The target was the DUF6973 domain-containing protein from Profundicola chukchiensis.

Target sequence: MLFLLFSRPHLIPFIAFATLETMHISDKKFDDHSLDTKSNAYKHALWNILIAYHIQLFYRTPQEALNRTKRITDMHEECFKNKPEAEAMDLANNEIGRDIYLKAYEEFNRKPKKKILLQHLSAEQDSFIYLED

Starting nanobody, numbered sequentially along the chain: QVQLQESGGGLVQAGGSLRLSCAASGTTLSDYNLGWYRQAPGKERELVAGIYGRGVEVYADSVKSRFTISRDNAKNTVYLQMNSLKPEDTAVYYCAAGDYTRVDFRYWGQGTQVTVSS

Predicted starting complex, target first:
Amino acid sequence: MLFLLFSRPHLIPFIAFATLETMHISDKKFDDHSLDTKSNAYKHALWNILIAYHIQLFYRTPQEALNRTKRITDMHEECFKNKPEAEAMDLANNEIGRDIYLKAYEEFNRKPKKKILLQHLSAEQDSFIYLED
Amino acid sequence: QVQLQESGGGLVQAGGSLRLSCAASGTTLSDYNLGWYRQAPGKERELVAGIYGRGVEVYADSVKSRFTISRDNAKNTVYLQMNSLKPEDTAVYYCAAGDYTRVDFRYWGQGTQVTVSS
């Protein structure tokens, strides 16, 4: 993460805010009994949505913002992964989040409102990848 | 009922290559997450390589850049290309398949032995 931000320090406040916002929203869904993997899946998808949302102002197209988002979140997974199964889960759910942002952007042909992105995320929760039986 | 059958294992010298194949019957592999696991004597079974979701590939750190997982949907077969083999790669290798929404695998092959001699 820090390596990628060295060359683009203007993104740091926006990524930090997206990260804090992700944790805040995800904490409202804390305590699902089936649980840590579902919360983690949601958190990863949402994190990619919010990074792309907040950094979009620096990019002309959603693809540019999402490419940058992918580099940031891929680097995070590389630095903090434990096992390949966990990496697979996190990377796949990161991609789901980015696809939600792209689909919404293309549907409205503009930067989507955050409320719309959260609605789409809720509708896609059955597509998340989990470790649990 | 889904059946997975591995092939291509054997004895190889260090630095050599093998390609493992896993043929599926009773299902279409394109609908599943796919993986290769290995288990060496006295060790836990570990994921070596996997293809998840929309084509996300993952690899154990110990095999990165040396192993490649791939899929041929027309032949309903998944492959593991293993290059630059090391004695530490000696294990029974298992093909596995599971639901797209699960990282864990439901269906397993019988395993094929790979032995790498120095």

All structures and binding effects described here were predicted by computation, and none was measured.

The first round made two replacements in the binder's CDR3, Arg102 to Tyr and Val103 to His. As a result, predicted affinity toward the target was lost. Neither the starting design nor the variant could be placed reliably on the target, so no contacts explained the decline. The starting design remained the current lead.

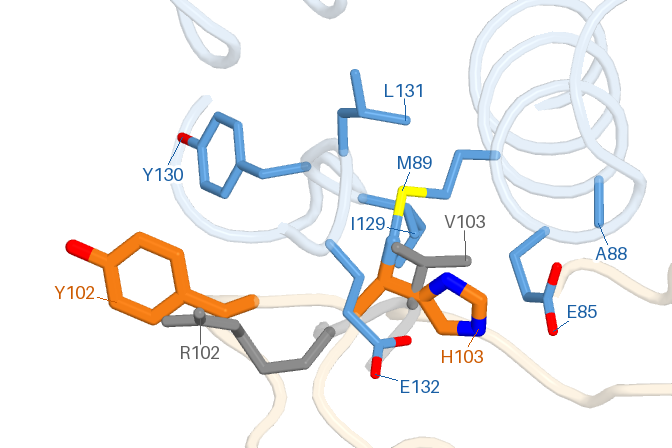
Arg102 to Tyr and Val103 to His, with old side chains in gray, new ones in orange and target residues, including Ala88, Tyr130 and Leu131, in blue. Throughout, dashed lines are the polar contacts of just the one model drawn; the text follows the consensus of the predictions, so the two can differ.

The second round paired Arg102 to Tyr with Asp104 to Asn. The predicted affinity of this variant, set against the current lead, came out ahead. A defined binding mode emerged, with Tyr102 resting against Tyr130 and Glu132 in the target's C-terminal loop and Asn104 grazing target Leu131 and Glu132. Aromatic packing and the removal of a negative charge beside a glutamate may both have helped. Both replacements were carried forward.

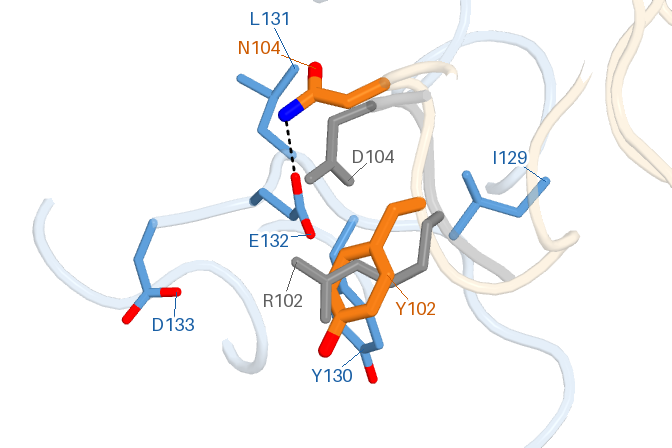
Arg102 to Tyr and Asp104 to Asn, with target residues Ile129 through Asp133.

Next came Asn33 to Asp in CDR1 and Tyr52 to Gly in CDR2. Once these were considered, binding was expected to decrease sharply relative to the current lead. Asn33 had only brushed target Ile129, whereas Tyr52 had lain against Ala88 on a target helix. The variant had no dependable placement, perhaps because glycine left that helical surface uncovered, or because a new carboxylate was unwelcome near an acidic site.

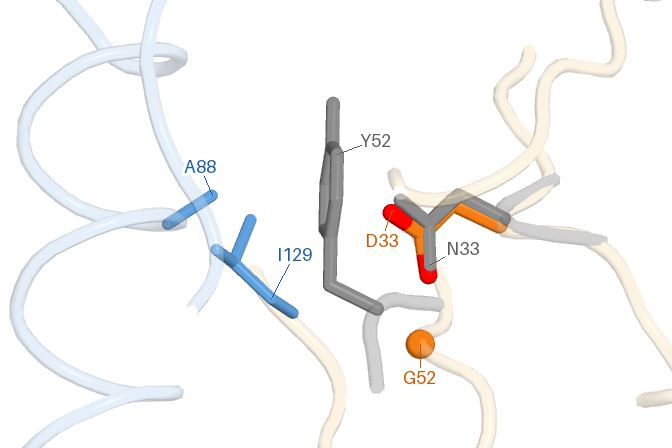
Asn33 to Asp and Tyr52 to Gly, laid onto the earlier design's pose, with target Ala88 and Ile129.

The fourth round changed Gly53 to Leu and Arg54 to Met in CDR2. As a result, much of the modelled affinity was lost. Gly53 had made scant contact with target Ile129, but Arg54 had packed against target Ile96 and Asp99 and formed salt bridges with Asp99 and Glu124, despite lying near the target's like-charged Lys103. Methionine could not supply those bridges, which may explain why the binding mode became uncertain, although crowding by leucine was also possible.

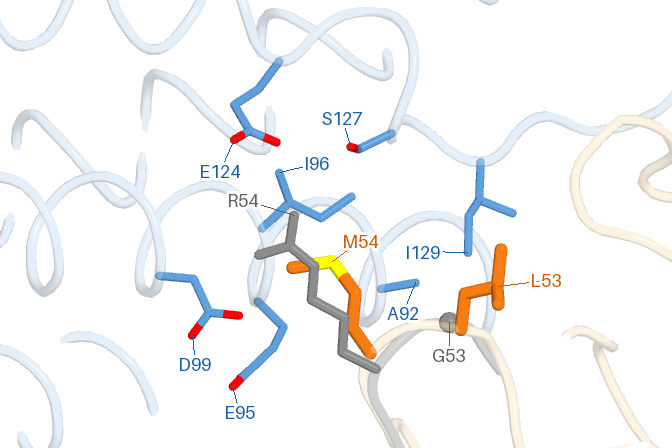
Gly53 to Leu and Arg54 to Met, laid onto the earlier design's pose, with target Ile96, Asp99, Glu124 and Ile129.

The fifth round introduced Gly55 to Ser in CDR2 and Thr101 to Ser in CDR3. Set against the current lead, the variant's computed affinity came out far ahead. Where Gly55 had lacked a steady partner, Ser55 hydrogen-bonded to target Glu95 through both backbone and side chain. The binder's Arg54 also engaged Glu95, adding packing, a salt bridge and a backbone hydrogen bond, while giving up its bridge to target Glu124, its packing against Asp99 and its proximity to Lys103. Position 101 kept its main-chain hydrogen bond with target Tyr130. The new network around Glu95 seemed the likelier cause, though the replacements were not separated, and both entered the lead.

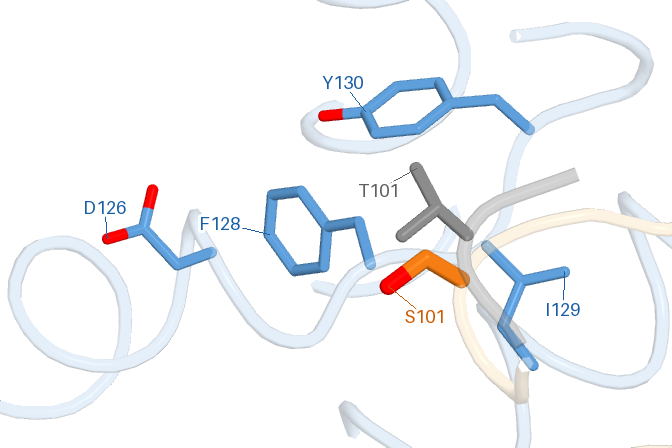
Thr101 to Ser, with target Phe128, Ile129 and Tyr130.

The sixth round tried Arg54 to Gly and Ser101 to Thr. With these in place, binding was expected to fall far below that of the current lead. No reliable complex was found. Glycine could not reproduce the arginine's salt bridges with target Glu95 and Asp99, and since threonine at 101 had earlier supported the bond to target Tyr130, suspicion fell mainly on position 54.

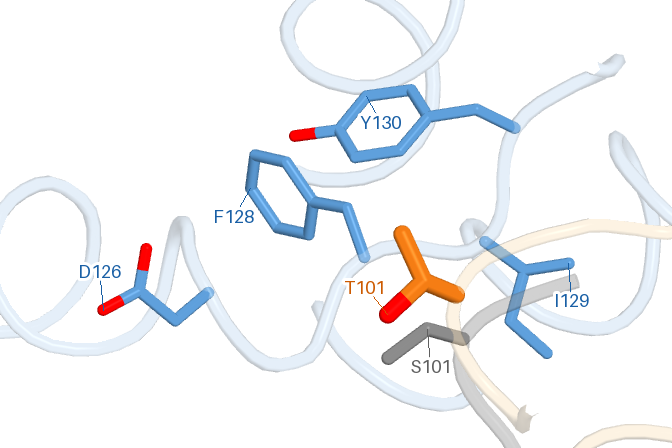
Ser101 to Thr, with target Phe128, Ile129 and Tyr130.

The seventh round combined Gly53 to Lys with Tyr102 to Phe, and predicted affinity was lost as a result. Phe102 kept the tyrosine's packing against target Tyr130, Glu132 and Asp133. Lys53 reached the backbone of target Ser127, and the binder's Val58 and Val103 gained packing. However, target Glu95 lost its salt bridge with Arg54 and its hydrogen bonds from the backbones of Arg54 and Ser55, which plausibly outweighed the gains.

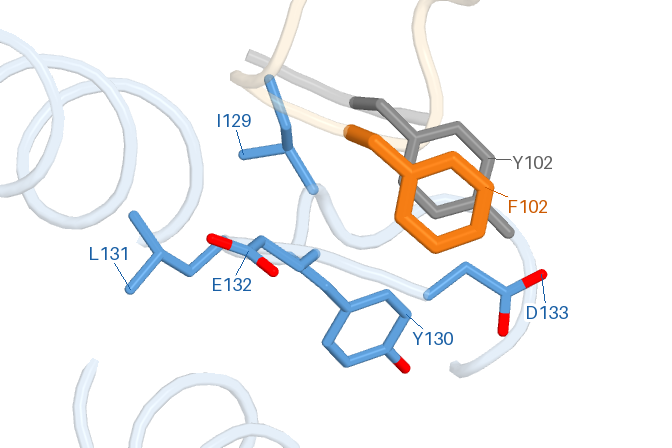
Tyr102 to Phe, with target Tyr130, Glu132 and Asp133.

In the eighth round the replacements were Arg54 to Leu and Tyr102 to Arg. The variant's modelled affinity, set against the current lead, came out far behind. Leucine offered no charge to target Glu95 and Asp99, and arginine lacked the ring that had lain along the target's C-terminal loop. Either change could have accounted for the loss of a defined binding mode.

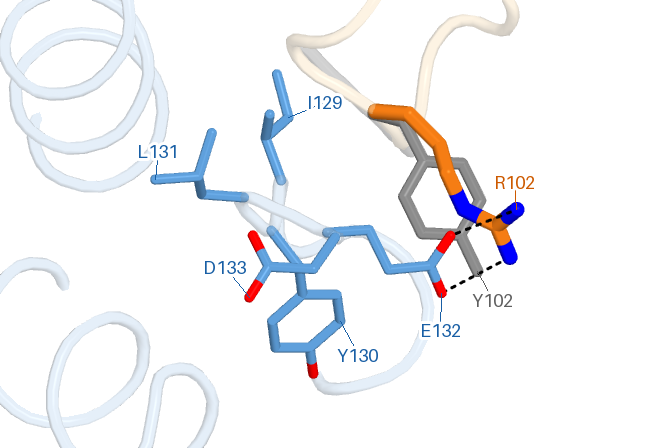
Tyr102 to Arg, with target Tyr130, Glu132 and Asp133.

The ninth round brought Asn33 to Val and Gly53 to Ser. Once this variant was considered, binding was expected to decrease greatly relative to the current lead. Both original residues had merely skimmed target Ile129, and Gly53 also Glu95, yet the variant could not be positioned with confidence. Such light contacts did not explain so large an effect.

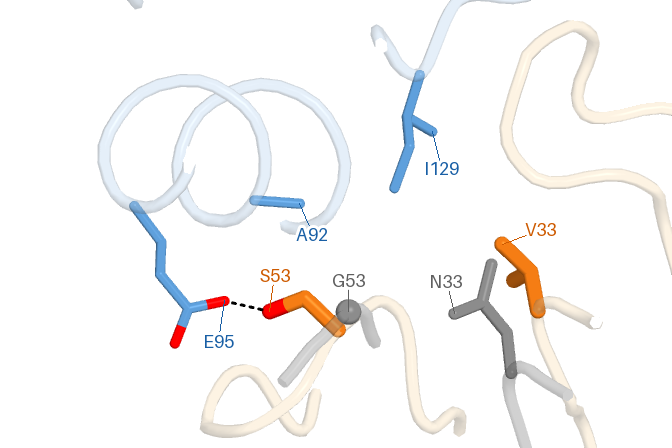
Asn33 to Val and Gly53 to Ser, with target Ala92, Glu95 and Ile129.

The tenth round joined Arg54 to Thr with the CDR3 replacement Arg106 to Lys. The result was a large loss of predicted affinity. Arg106 had held no lasting contact with the target, and lysine preserved its charge. The absence of a settled complex therefore pointed more toward threonine, too short and uncharged to bridge target Glu95 and Asp99.

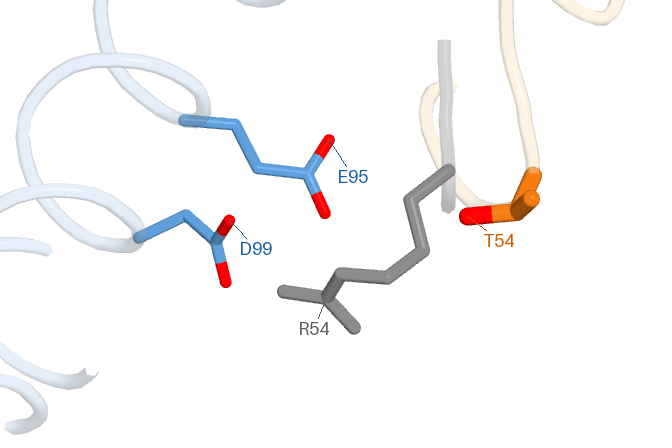
Arg54 to Thr, with target Glu95 and Asp99.

The eleventh round tested Gly53 to Arg and Asn104 to Met. Measured by the prediction against the current lead, affinity came out ahead. Arg53 hydrogen-bonded to the backbone of target Ser127, as lysine had, but this time the salt bridge between Arg54 and target Glu95 survived. Met104 retained the main-chain bond with target Leu131 and added packing against Glu85, Leu131 and Glu132. The binder's Val103 gained contact with target Ile129 and a main-chain bond with Leu131, while its Val58 traded target Pro84 for Glu87. Both replacements were kept.

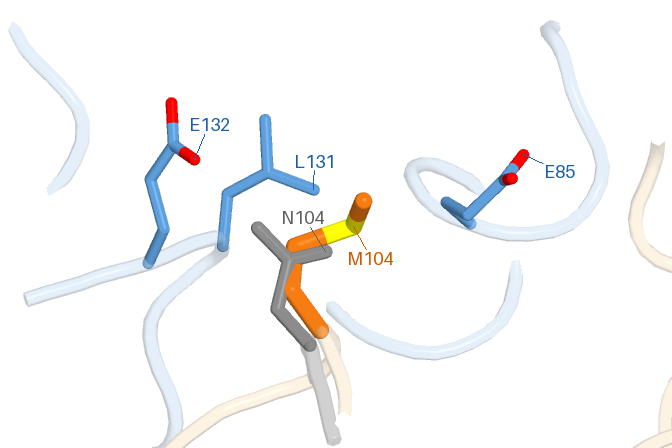
Asn104 to Met, with target Glu85, Leu131 and Glu132.

The twelfth round made Val58 to Met in CDR2 and Ser101 to Ile. With this pair, binding was expected to drop steeply relative to the current lead. Val58 had fitted against Glu87 and Ala88 on the target helix, and Ser101 had bonded to the main chain of target Tyr130. The variant's placement was uncertain, suggesting that at least one of these sites had little room for a larger side chain.

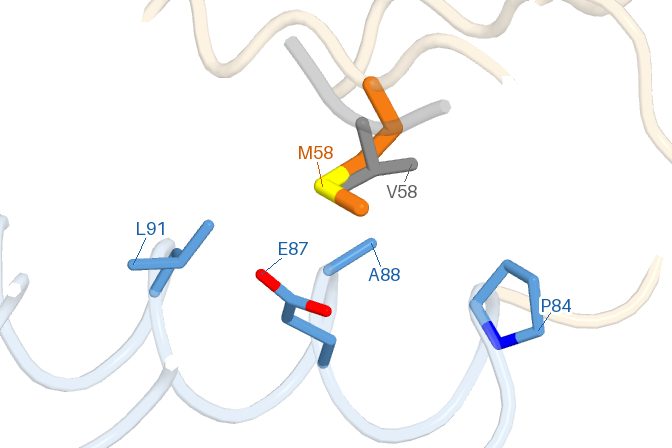
Val58 to Met, with target Pro84, Glu87, Ala88 and Leu91.

Arg54 to Tyr and Ser101 to Glu followed. As a result, a great deal of computed affinity was lost. Tyr54 lay against target Ala92, Glu95, Ile96 and Ile129, but the salt bridges were gone, as were the hydrogen bonds from Arg53 to target Ser127 and from the Ser55 side chain to target Glu95. Glu101 kept the main-chain bond with target Tyr130 while bringing negative charge toward an acidic surface. New contacts here and elsewhere apparently could not compensate.

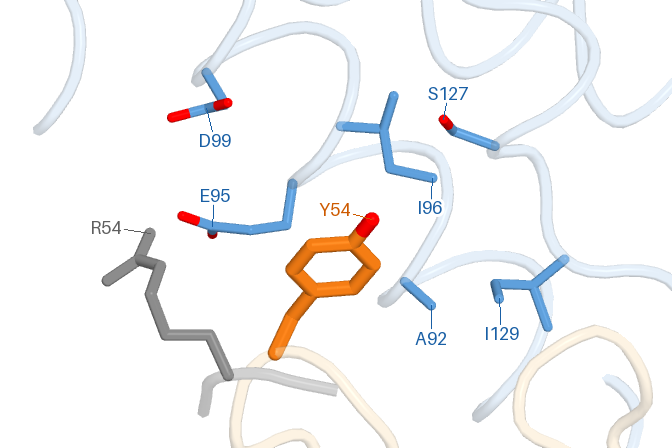
Arg54 to Tyr, with target Ala92, Glu95, Ile96, Asp99 and Ile129.

The fourteenth round examined Val58 to Ser and Tyr102 to Thr. The predicted affinity of this variant came out well behind that of the current lead, and no trustworthy complex remained. Serine offered less nonpolar surface to target Glu87 and Ala88, and threonine could hardly span target Tyr130, Glu132 and Asp133 as the ring had. Lost packing at either site was a reasonable explanation for the large decline.

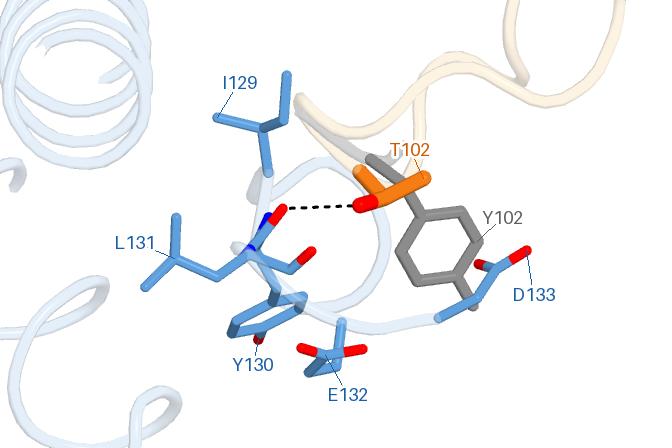
Tyr102 to Thr, with target Tyr130, Glu132 and Asp133.

The fifteenth round introduced Val56 to Leu in CDR2 and Tyr102 to Pro. Once they were considered, binding was expected to decrease severely relative to the current lead. Val56 had nestled against target Leu91, Ala92 and Glu95, where leucine may have been too long. Proline removed the aromatic ring and may have distorted the stretch of CDR3 that paired with the target's backbone. Without a clear binding mode, these causes could not be distinguished.

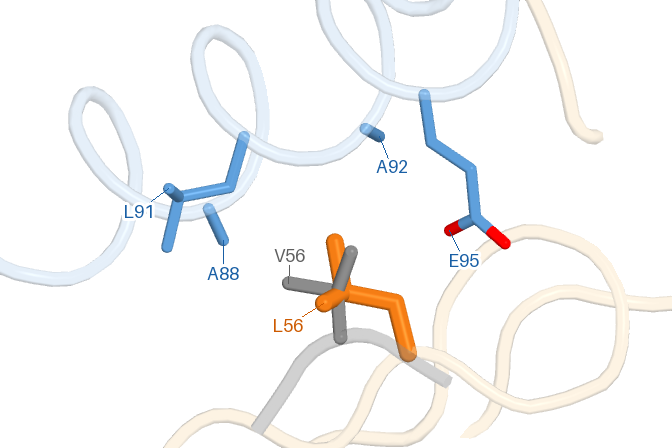
Val56 to Leu, with target Leu91, Ala92 and Glu95.

The sixteenth round made a single replacement, Met104 to Asn. As a result, predicted affinity was neither appreciably gained nor lost. Asparagine kept the main-chain bond with target Leu131 and exchanged methionine's packing for a further hydrogen bond to that backbone, while the binder's Val103 lost contact with target Ala88. Because this variant retained Arg53, it implied that the arginine had supplied most of the eleventh round's gain. The lead kept Met104.

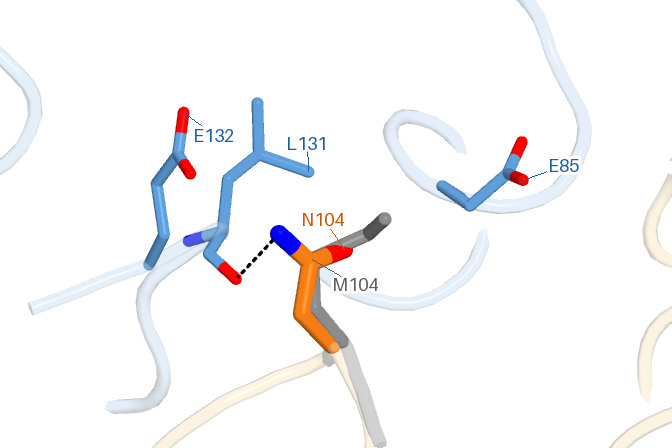
Met104 to Asn, with target Glu85, Leu131 and Glu132.

The seventeenth round changed Tyr100 to Arg in CDR3. The variant's modelled affinity, set against the current lead, came out ahead. Both residues made only glancing contact with target Ile129, so direct contacts did not explain the gain. Longer-range attraction to the acidic site was one possibility. The replacement was kept.

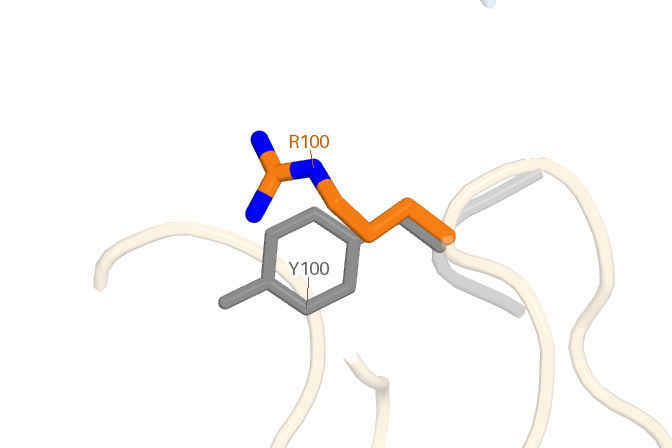
Tyr100 to Arg, with no target residue close enough to be drawn.

This variant was the best design overall and was predicted to bind far better than the start. It carried Gly53 to Arg, Gly55 to Ser, Tyr100 to Arg, Thr101 to Ser, Arg102 to Tyr and Asp104 to Met.

Final sequence: QVQLQESGGGLVQAGGSLRLSCAASGTTLSDYNLGWYRQAPGKERELVAGIYRRSVEVYADSVKSRFTISRDNAKNTVYLQMNSLKPEDTAVYYCAAGDRSYVMFRYWGQGTQVTVSS

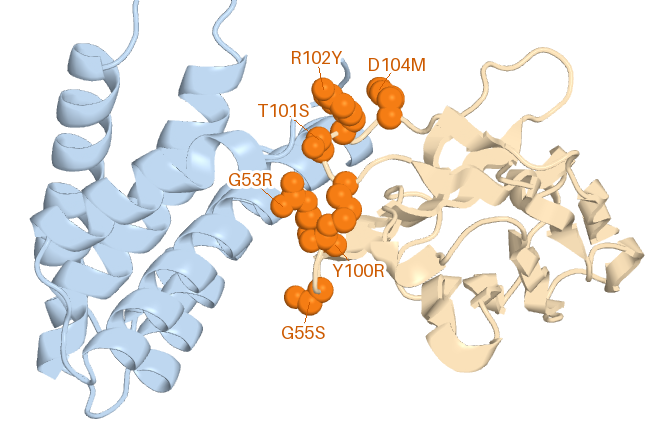
The whole final complex, with the target in pale blue, the binder in pale orange and side chains that differ from the start as orange spheres.

The predictions favored a binder that held the target's acidic helical face with CDR2 and its C-terminal loop with CDR3. In CDR2 they favored Arg54 bridging target Glu95 and Asp99, a small hydrogen-bond donor at 55, and Arg53 reaching the backbone of target Ser127 and Phe128. The binder's Tyr52 and compact valines at 56 and 58 covered the helix. Its framework added support, with Tyr37 and Leu47 meeting target Glu85, and Asp61 and Lys64 forming salt bridges with target Lys81 and Glu78, respectively.

In CDR3 the predictions favored main-chain pairing with target Tyr130 and Leu131, supported by a small residue at 101, tyrosine at 102, valine at 103 and either methionine or asparagine at 104, with arginine preferred to tyrosine at 100. They disfavored variants that removed Arg54, stripped the ring from 52 or 102, replaced Asn33 or the interface valines, or added acidic side chains, although each of these cautions rested on replacements made in pairs.